The target is a DUF2116 family Zn-ribbon domain-containing protein from Cytophagales, or possibly one domain of it. Its binding site combines the edge of a β-sheet, loops rich in aromatic residues and a short stretch of helix.

Target sequence: MPNLCQYCNTPLTVGRIDRKFCDSKCKASYHNQHRKQIAERELSINKLLRRNRNILKKACPEGKATIRKDILDSHGFSFEYFSNLYLTQKGHVYYFSYEYGYSPVKEGHIEKVLIVKWQDYMMKFNYDPWKKL

The starting design is a 92-residue minibinder: DSVSVEITEDGYLIIRVRANGRELELVTKNPSPSDRELARILAEIMLEVLREGPDEPDRTIAEKLLERLRKLKDSGIFHFPPDGGMFIRVRQ

In silico complex, binder last:
């Protein structure tokens, strides 16, 4: 069976067995479309991260706060995405949306989150994870 | 699939792995020159995690990696650097 062009799905009946595209135009179109799709997804995730950041910021005006997890849920917070996570020496995990993050905690059977604003003393690194790496 | 391992001038170990259209990046302080074996072990775990669930949300991929790291620490092969923990990113 002949391979199909990865952009237009036209059968590739001539050429090498590893041929992927009809011509250079289809190859360029495929890569341009792929790059555009990635950029659109990244913009969507960034908007979601900014929304999460603002939710955490409003819940944490003094730089540290503990609230119920269902309060974040009620504001539409997304727990599925983060810009970074930080795993501490003691095994605690913080999920950051830019400079605001949270760590899951339980008080009895109630699920809560500890919200923190990033501060230099918290990580003891001379490494800024938010700068270009 | 690709694996990149870097030790910066400031002494940080940076591991990046890519598989199935996803990327994991791990940054930690390099505690000693003999940690090349640790970097290899970490890179293999990171690749295995990406291969298991390429379409999963970032949180799920991260939780799988964190579970593997916890088991590695419990086995005594891995310990956190004395000056801090580690940063982990999940990318498209």
């Amino acid at each position: 069976m002949p391979n199909l062009c990865q952009y237009c799905n036209t059968p590739l009946t001539v050429g090498r067995i590893d041929r992927k595209f009809c011509d250079s135009k289809c190859k360029a179109s495929y890569h341009n479309q792929h790059r555009k799709q990635i950029a659109e997804r990244e913009l969507s995730i960034n908007k979601l991260l900014r929304r999460n950041r603002n939710i955490l910021k409003k819940a944490c005006p003094e730089g540290k706060a503990t609230i119920r997890k269902d309060i974040l849920d009620s504001h539409g917070f997304s727990f599925e995405y983060f810009s970074n996570l930080y795993l501490t020496q003691k095994g605690h995990v913080y999920y950051f949306s830019y400079e605001y993050g949270y760590s899951p905690v339980k008080e009895g059977h109630i699920e809560k989150v500890l919200i923190v604003k990033w501060q230099d003393y918290m990580m003891k690194f001379n490494y800024d994870p938010w700068k270009k790496l | 699939d690709s694996v990149s391992v870097e030790i910066t001038e400031d002494g940080y170990l940076i591991i990046r792995v890519r598989a199935n259209g996803r990327e994991l990046e791990l940054v930690t302080k390099n505690p000693s020159p003999s940690d090349r074996e640790l970097a290899r072990i970490l890179a293999e775990i990171m690749l295995e995690v990406l291969r298991e669930g390429p379409d999963e949300p970032d949180r799920t991929i991260a939780e799988k990696l964190l579970e593997r790291l916890r088991k590695l620490k419990d086995s005594g092969i891995f310990h956190f650097p004395p000056d801090g923990g580690m940063f982990i990113r999940v990318r498209q």

Nothing here comes from an assay: structures and effects on binding are all computed. The binder's fourth strand pairs with target L85 and L87, while its second helix lies against target E80, Y81 and F82. Each variant is compared with the reference, meaning the best design so far, initially the starting one.

The first variant is Y12→E/D58→L/F80→P. Binder Y12, in the second strand, rests on target Y127; D58, in the second helix, on target Y81 and F82; and loop residue F80 on target L87 and Q89. After these swaps, the binder is predicted to hold the target far more loosely. No reliable pose emerges. Losing two aromatic rings may matter, but no single swap can be blamed.

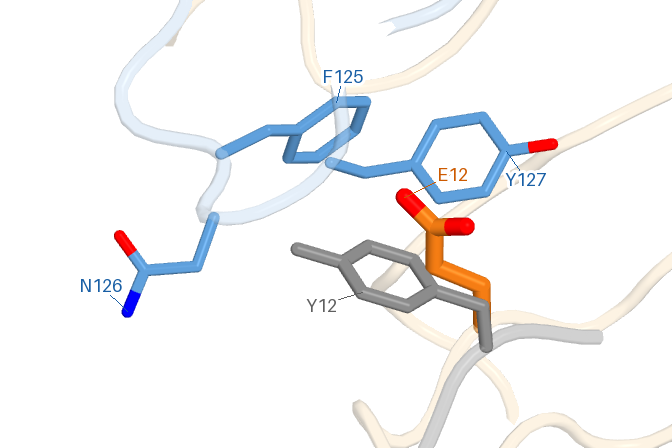
Y12→E overlaid on the earlier pose, with the old side chain gray, the new one orange and target F125, N126 and Y127 blue. Dashes in these pictures mark polar contacts in a single prediction; the discussion ignores those that don't recur across predictions.

Next comes R59→F/F87→Y. In the second helix, R59 hydrogen-bonds to target F79, E80, Y95 and Y102; in the fourth strand, F87 contacts target Y86, W118 and P129. Predicted binding is greatly reduced. The binder finds no convincing placement, perhaps because a rigid ring fits poorly at 59 or an added hydroxyl is costly to bury at 87.

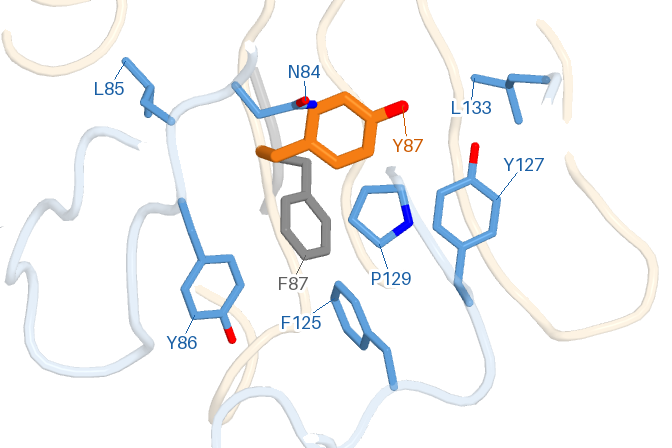
F87→Y overlaid on the earlier pose, near target Y86, F125 and P129.

L66→R/D83→L replaces a second-helix leucine nestled against target L85, L87 and V93, and a loop aspartate that grazes target Q89 and K124. Once these swaps are made, the modelled interaction is severely undermined. The new contacts are uncertain. A charge among three hydrophobic side chains is a likely cause, though the loop swap may contribute.

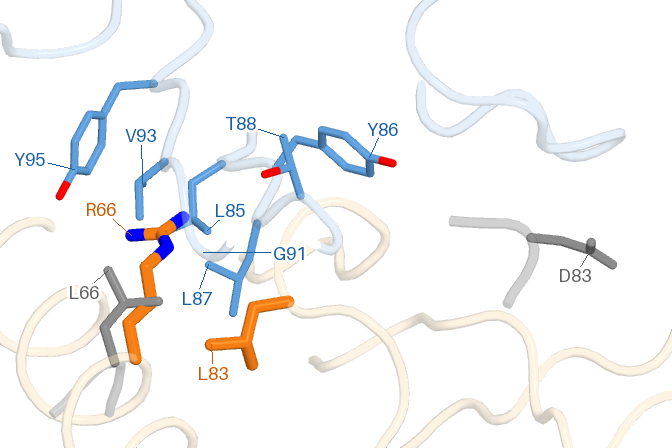
L66→R/D83→L overlaid on the earlier pose, with target L85, L87 and V93.

E23→R reverses the charge of a third-strand residue with no lasting target contact. This variant is predicted to bind more tightly, and becomes the reference. R23 only brushes target L133, so direct contact explains little; a more favorable local charge is one possibility.

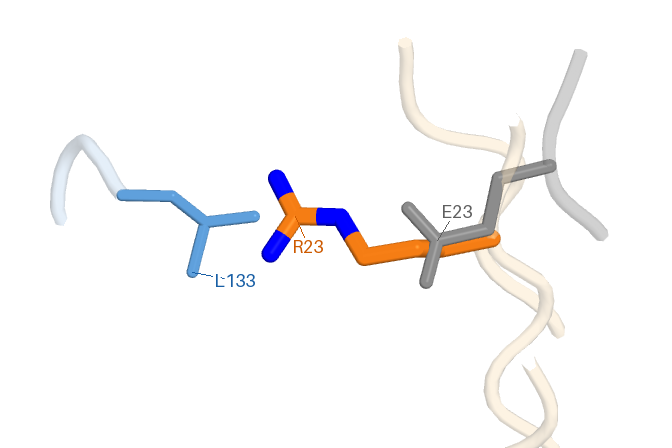
E23→R beside target L133.

D58→Q/R59→E/R89→M alters the two helix residues lying along target E80 to F82, plus fourth-strand R89, which hydrogen-bonds to the backbone of target P129. The interface is predicted to bind far worse, and has no dependable pose. A glutamate at 59 might repel target E80, but the three effects cannot be separated.

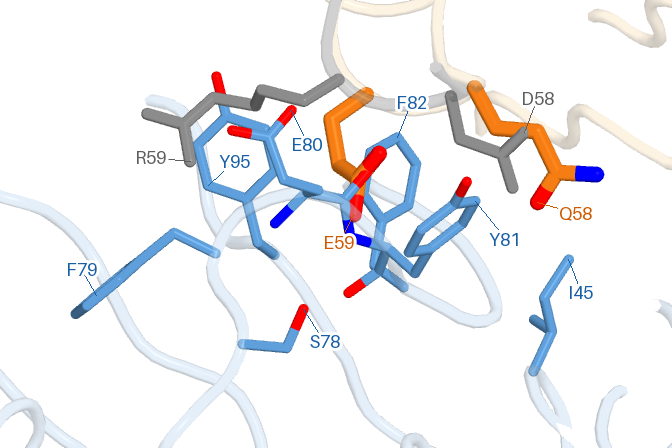
D58→Q/R59→E overlaid on the earlier pose, with target E80, Y81, F82 and Y95.

In K73→Q/D83→S, the outgoing second-helix lysine skims target Q89, K90 and G91, and the aspartate now hydrogen-bonds to target Q89. After both swaps, the binder's predicted hold is much looser. Its position cannot be established. Serine may be too short to keep that hydrogen bond, although neither swap is tested alone.

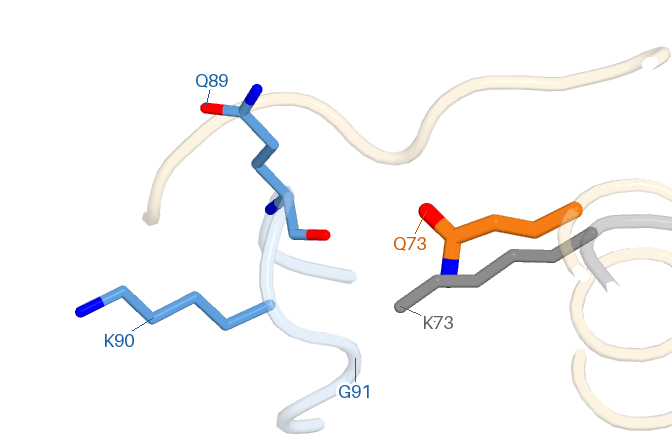
K73→Q overlaid on the earlier pose, near target Q89, K90 and G91.

Q92→N shortens the binder's terminal residue, which lightly touches target R41, E42 and I45. Computed binding is reduced. N92 keeps only a faint contact with target R41, suggesting that glutamine's extra methylene helps it reach the target's helix.

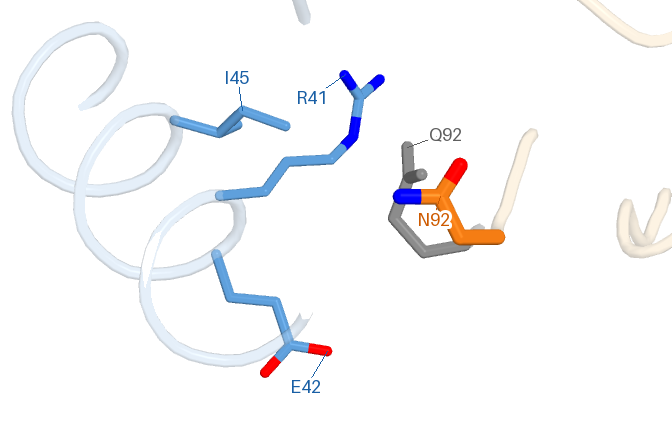
Q92→N with target R41, E42 and I45.

R59→V/F87→L puts smaller aliphatic residues at two positions. The arginine bonds to target F79, E80, Y95 and Y102, and the phenylalanine now lies against target W118, F125 and P129. Once these swaps are made, the predicted interaction is strengthened, and both join R23 in the reference.

V59 gives up the side-chain hydrogen bonds but keeps the backbone bond to target E80 and the packing against E80 and F82. Binder D58 gains its own backbone bond to target E80. Binder L87 settles among target Y86, W118, M123 and Y127. Compact side chains may let the helix and strand seat better, though the credit belongs to the pair.

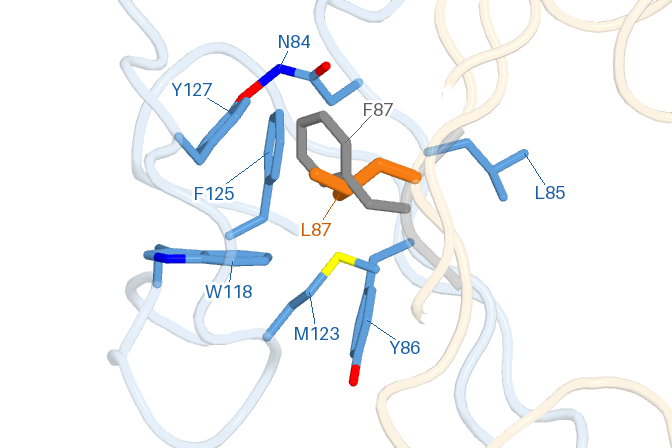
F87→L among target Y86, W118, M123 and Y127.

V90→H changes a fourth-strand residue resting on target F82. The variant is expected to bind about as tightly as the reference, so valine stays. H90 still meets F82 and adds a backbone bond to target S83. Elsewhere, target E42 trades its salt bridge with binder R23 for one with binder R91, and binder V59 and M86 lose some packing. Gains and losses appear to cancel.

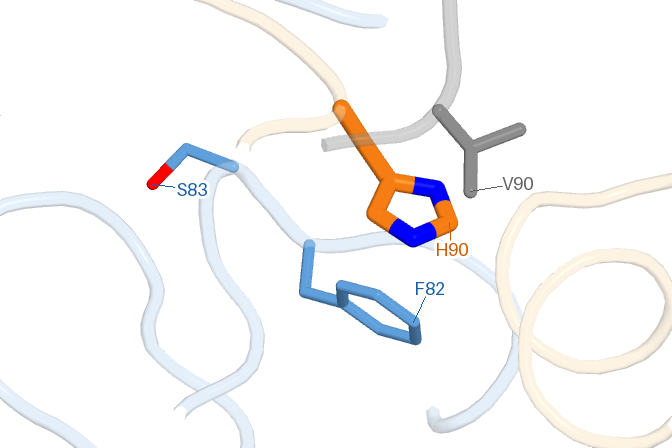
V90→H beside target F82 and S83.

M86→P replaces a fourth-strand residue that both touches target L87 and pairs with its backbone. The modelled interface binds far worse, with no trustworthy pose. Proline lacks an amide hydrogen and constrains the backbone, so it probably breaks the strand pairing.

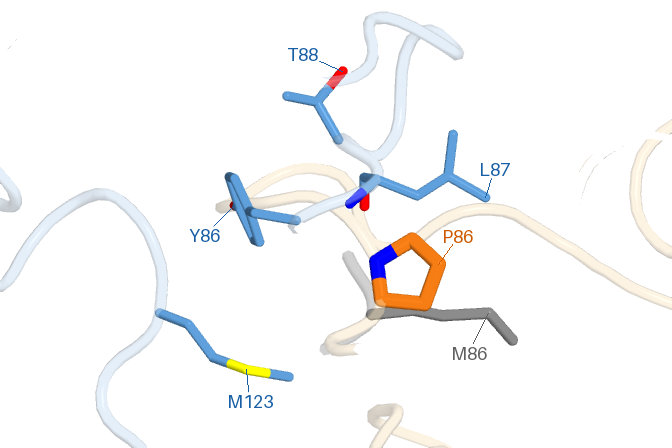
M86→P overlaid on the earlier pose, with target Y86, L87 and T88.

E63→D/K73→M/P81→A involves three glancing contacts: second-helix E63 with target Y95, and both K73 and loop residue P81 with target Q89. After these swaps, the binder is predicted to hold on more tightly, and all three enter the reference. D63 remains marginal, M73 has no steady contact, and the A81 backbone hydrogen-bonds to target Q89. Removing proline may free the loop to make that bond, but its contribution is not isolated.

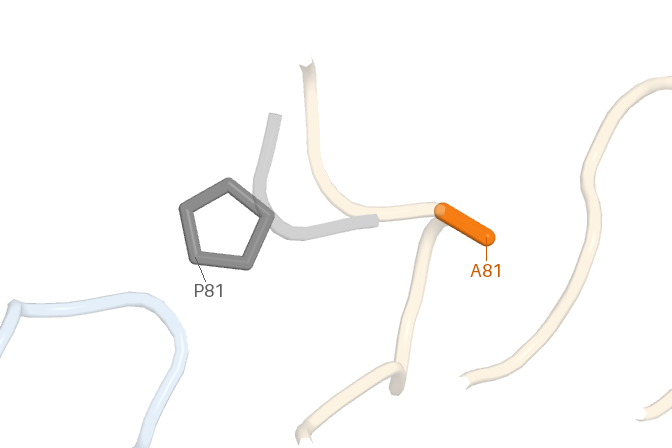
P81→A, with the old binder overlaid on the new pose and no target residue close enough to draw.

T28→S/L87→V/R91→L changes three strand residues. Binder T28 grazes target M123, binder L87 sits in the largely aromatic patch around target W118, and R91 bonds to the target's S83 backbone while touching L133. Predicted binding falls sharply, and no clear pose remains. Valine may be too short for the patch, and the loss of R91 could add to the cost.

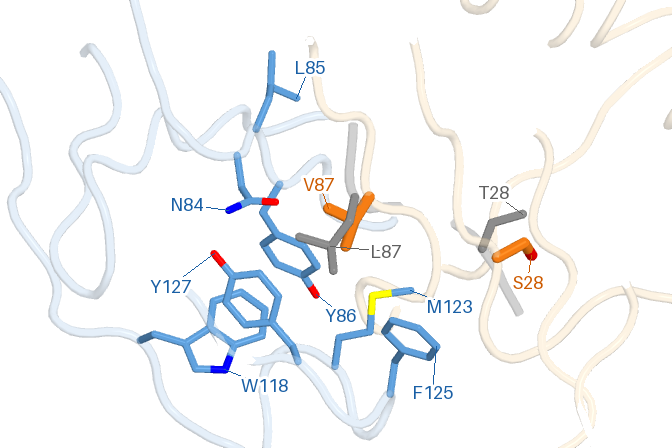
T28→S/L87→V overlaid on the earlier pose, near target Y86, W118 and M123.

Before V27→Y/G85→I/R89→T, third-strand V27 touches target F125, loop residue G85 skirts target Y86, L87 and M123, and R89 bonds to target N84 and contacts L133. With the swaps made, the computed interaction is badly weakened.

The binder shifts. Y27 still meets target F125, while I85 and T89 form backbone bonds with target L87 and S83, respectively. Binder M86 loses its pairing with target L87, and binder Y12 its bond to target F125. The strand seems to slip into a less favorable register, showing that new hydrogen bonds need not mean a better interface.

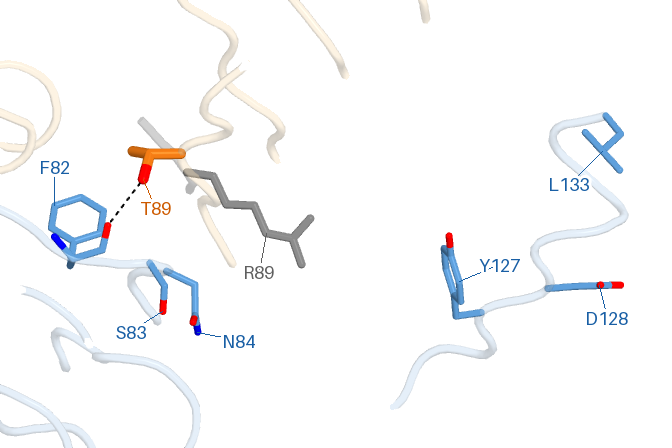
R89→T with target F82, S83, N84 and L133.

V90→L enlarges the hydrophobic residue facing target F82. This variant is predicted to bind far less tightly than the reference, and yields no reliable pose. Since histidine is tolerated, size alone cannot explain this; leucine's particular shape may fit poorly.

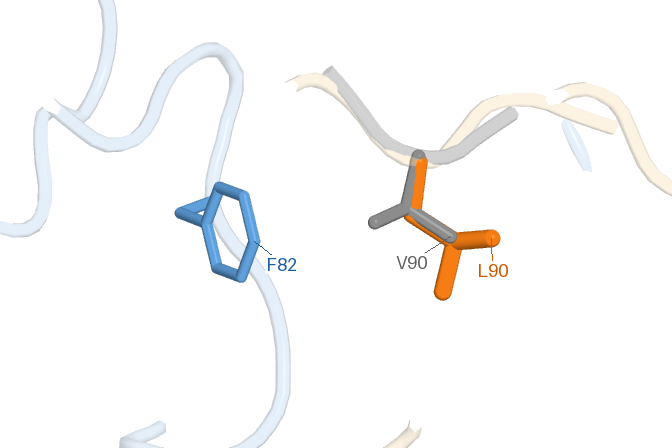
V90→L overlaid on the earlier pose, beside target F82.

D58→L, now on its own, replaces the aspartate that lies against target Y81 and F82 and shares a backbone bond with target E80. After the swap, the predicted hold is far looser. L58 makes no steady contact, binder P57 loses its packing, and V59 its backbone bond to target E80. Despite new contacts farther along the helix, aspartate seems important for seating its start, a place where this residue is generally favorable.

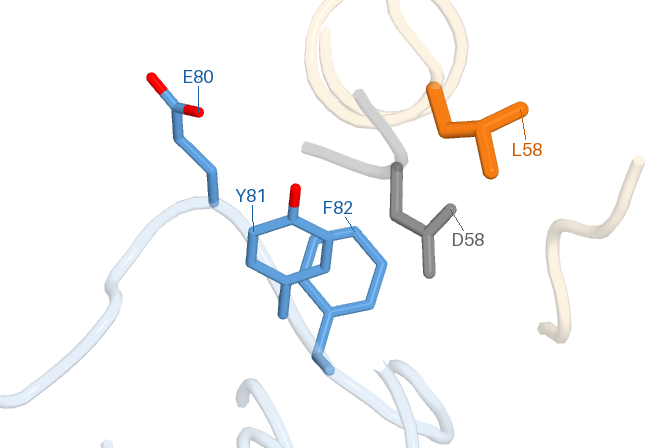
D58→L with target E80, Y81 and F82.

P33→A/A43→I changes a loop residue and a first-helix residue, neither in steady contact with the target. The binder is expected to hold on far more loosely, and has no convincing pose. Interface contacts do not explain this; the swaps may disturb the binder's own fold.

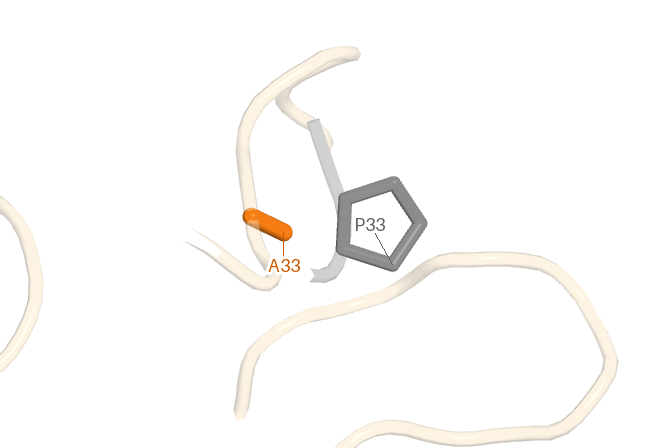
P33→A overlaid on the earlier pose, with no target residue close enough to draw.

The best design carries E23→R/R59→V/E63→D/K73→M/P81→A/F87→L and is predicted to bind far better than the start, with a confidently modelled interface. Its sequence is: DSVSVEITEDGYLIIRVRANGRRLELVTKNPSPSDRELARILAEIMLEVLREGPDEPDVTIADKLLERLRKLMDSGIFHFAPDGGMLIRVRQ

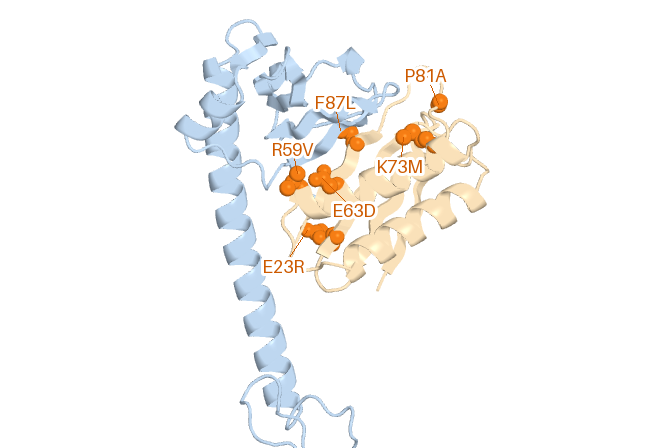
The whole final complex, with the target pale blue, the binder pale orange and side chains that differ from the start as orange spheres.

The predictions favor a binder that extends the target's sheet, with M86 and I88 pairing with target L87 and L85. Along that binder strand, they favor leucine at 87 for the aromatic patch, valine or histidine at 90, and glutamine over asparagine at 92, while arginines at 89 and 91 supply hydrogen bonds. In the binder's helix, they favor aspartate at 58, valine at 59 (tested only together with leucine at 87) and hydrophobic leucine at 66. Around this core, binder Y12, I14 and V27 cover target F125, binder F80 and A81 engage target Q89, and binder R23 forms a salt bridge with target E42.

The clearest things to avoid in the binder are proline at 86 and leucine at 58 or 90. Combined swaps also caution, less directly, against a charge at 66, an acidic or aromatic residue at 59, replacing D83, and assuming that positions away from the interface are free to change.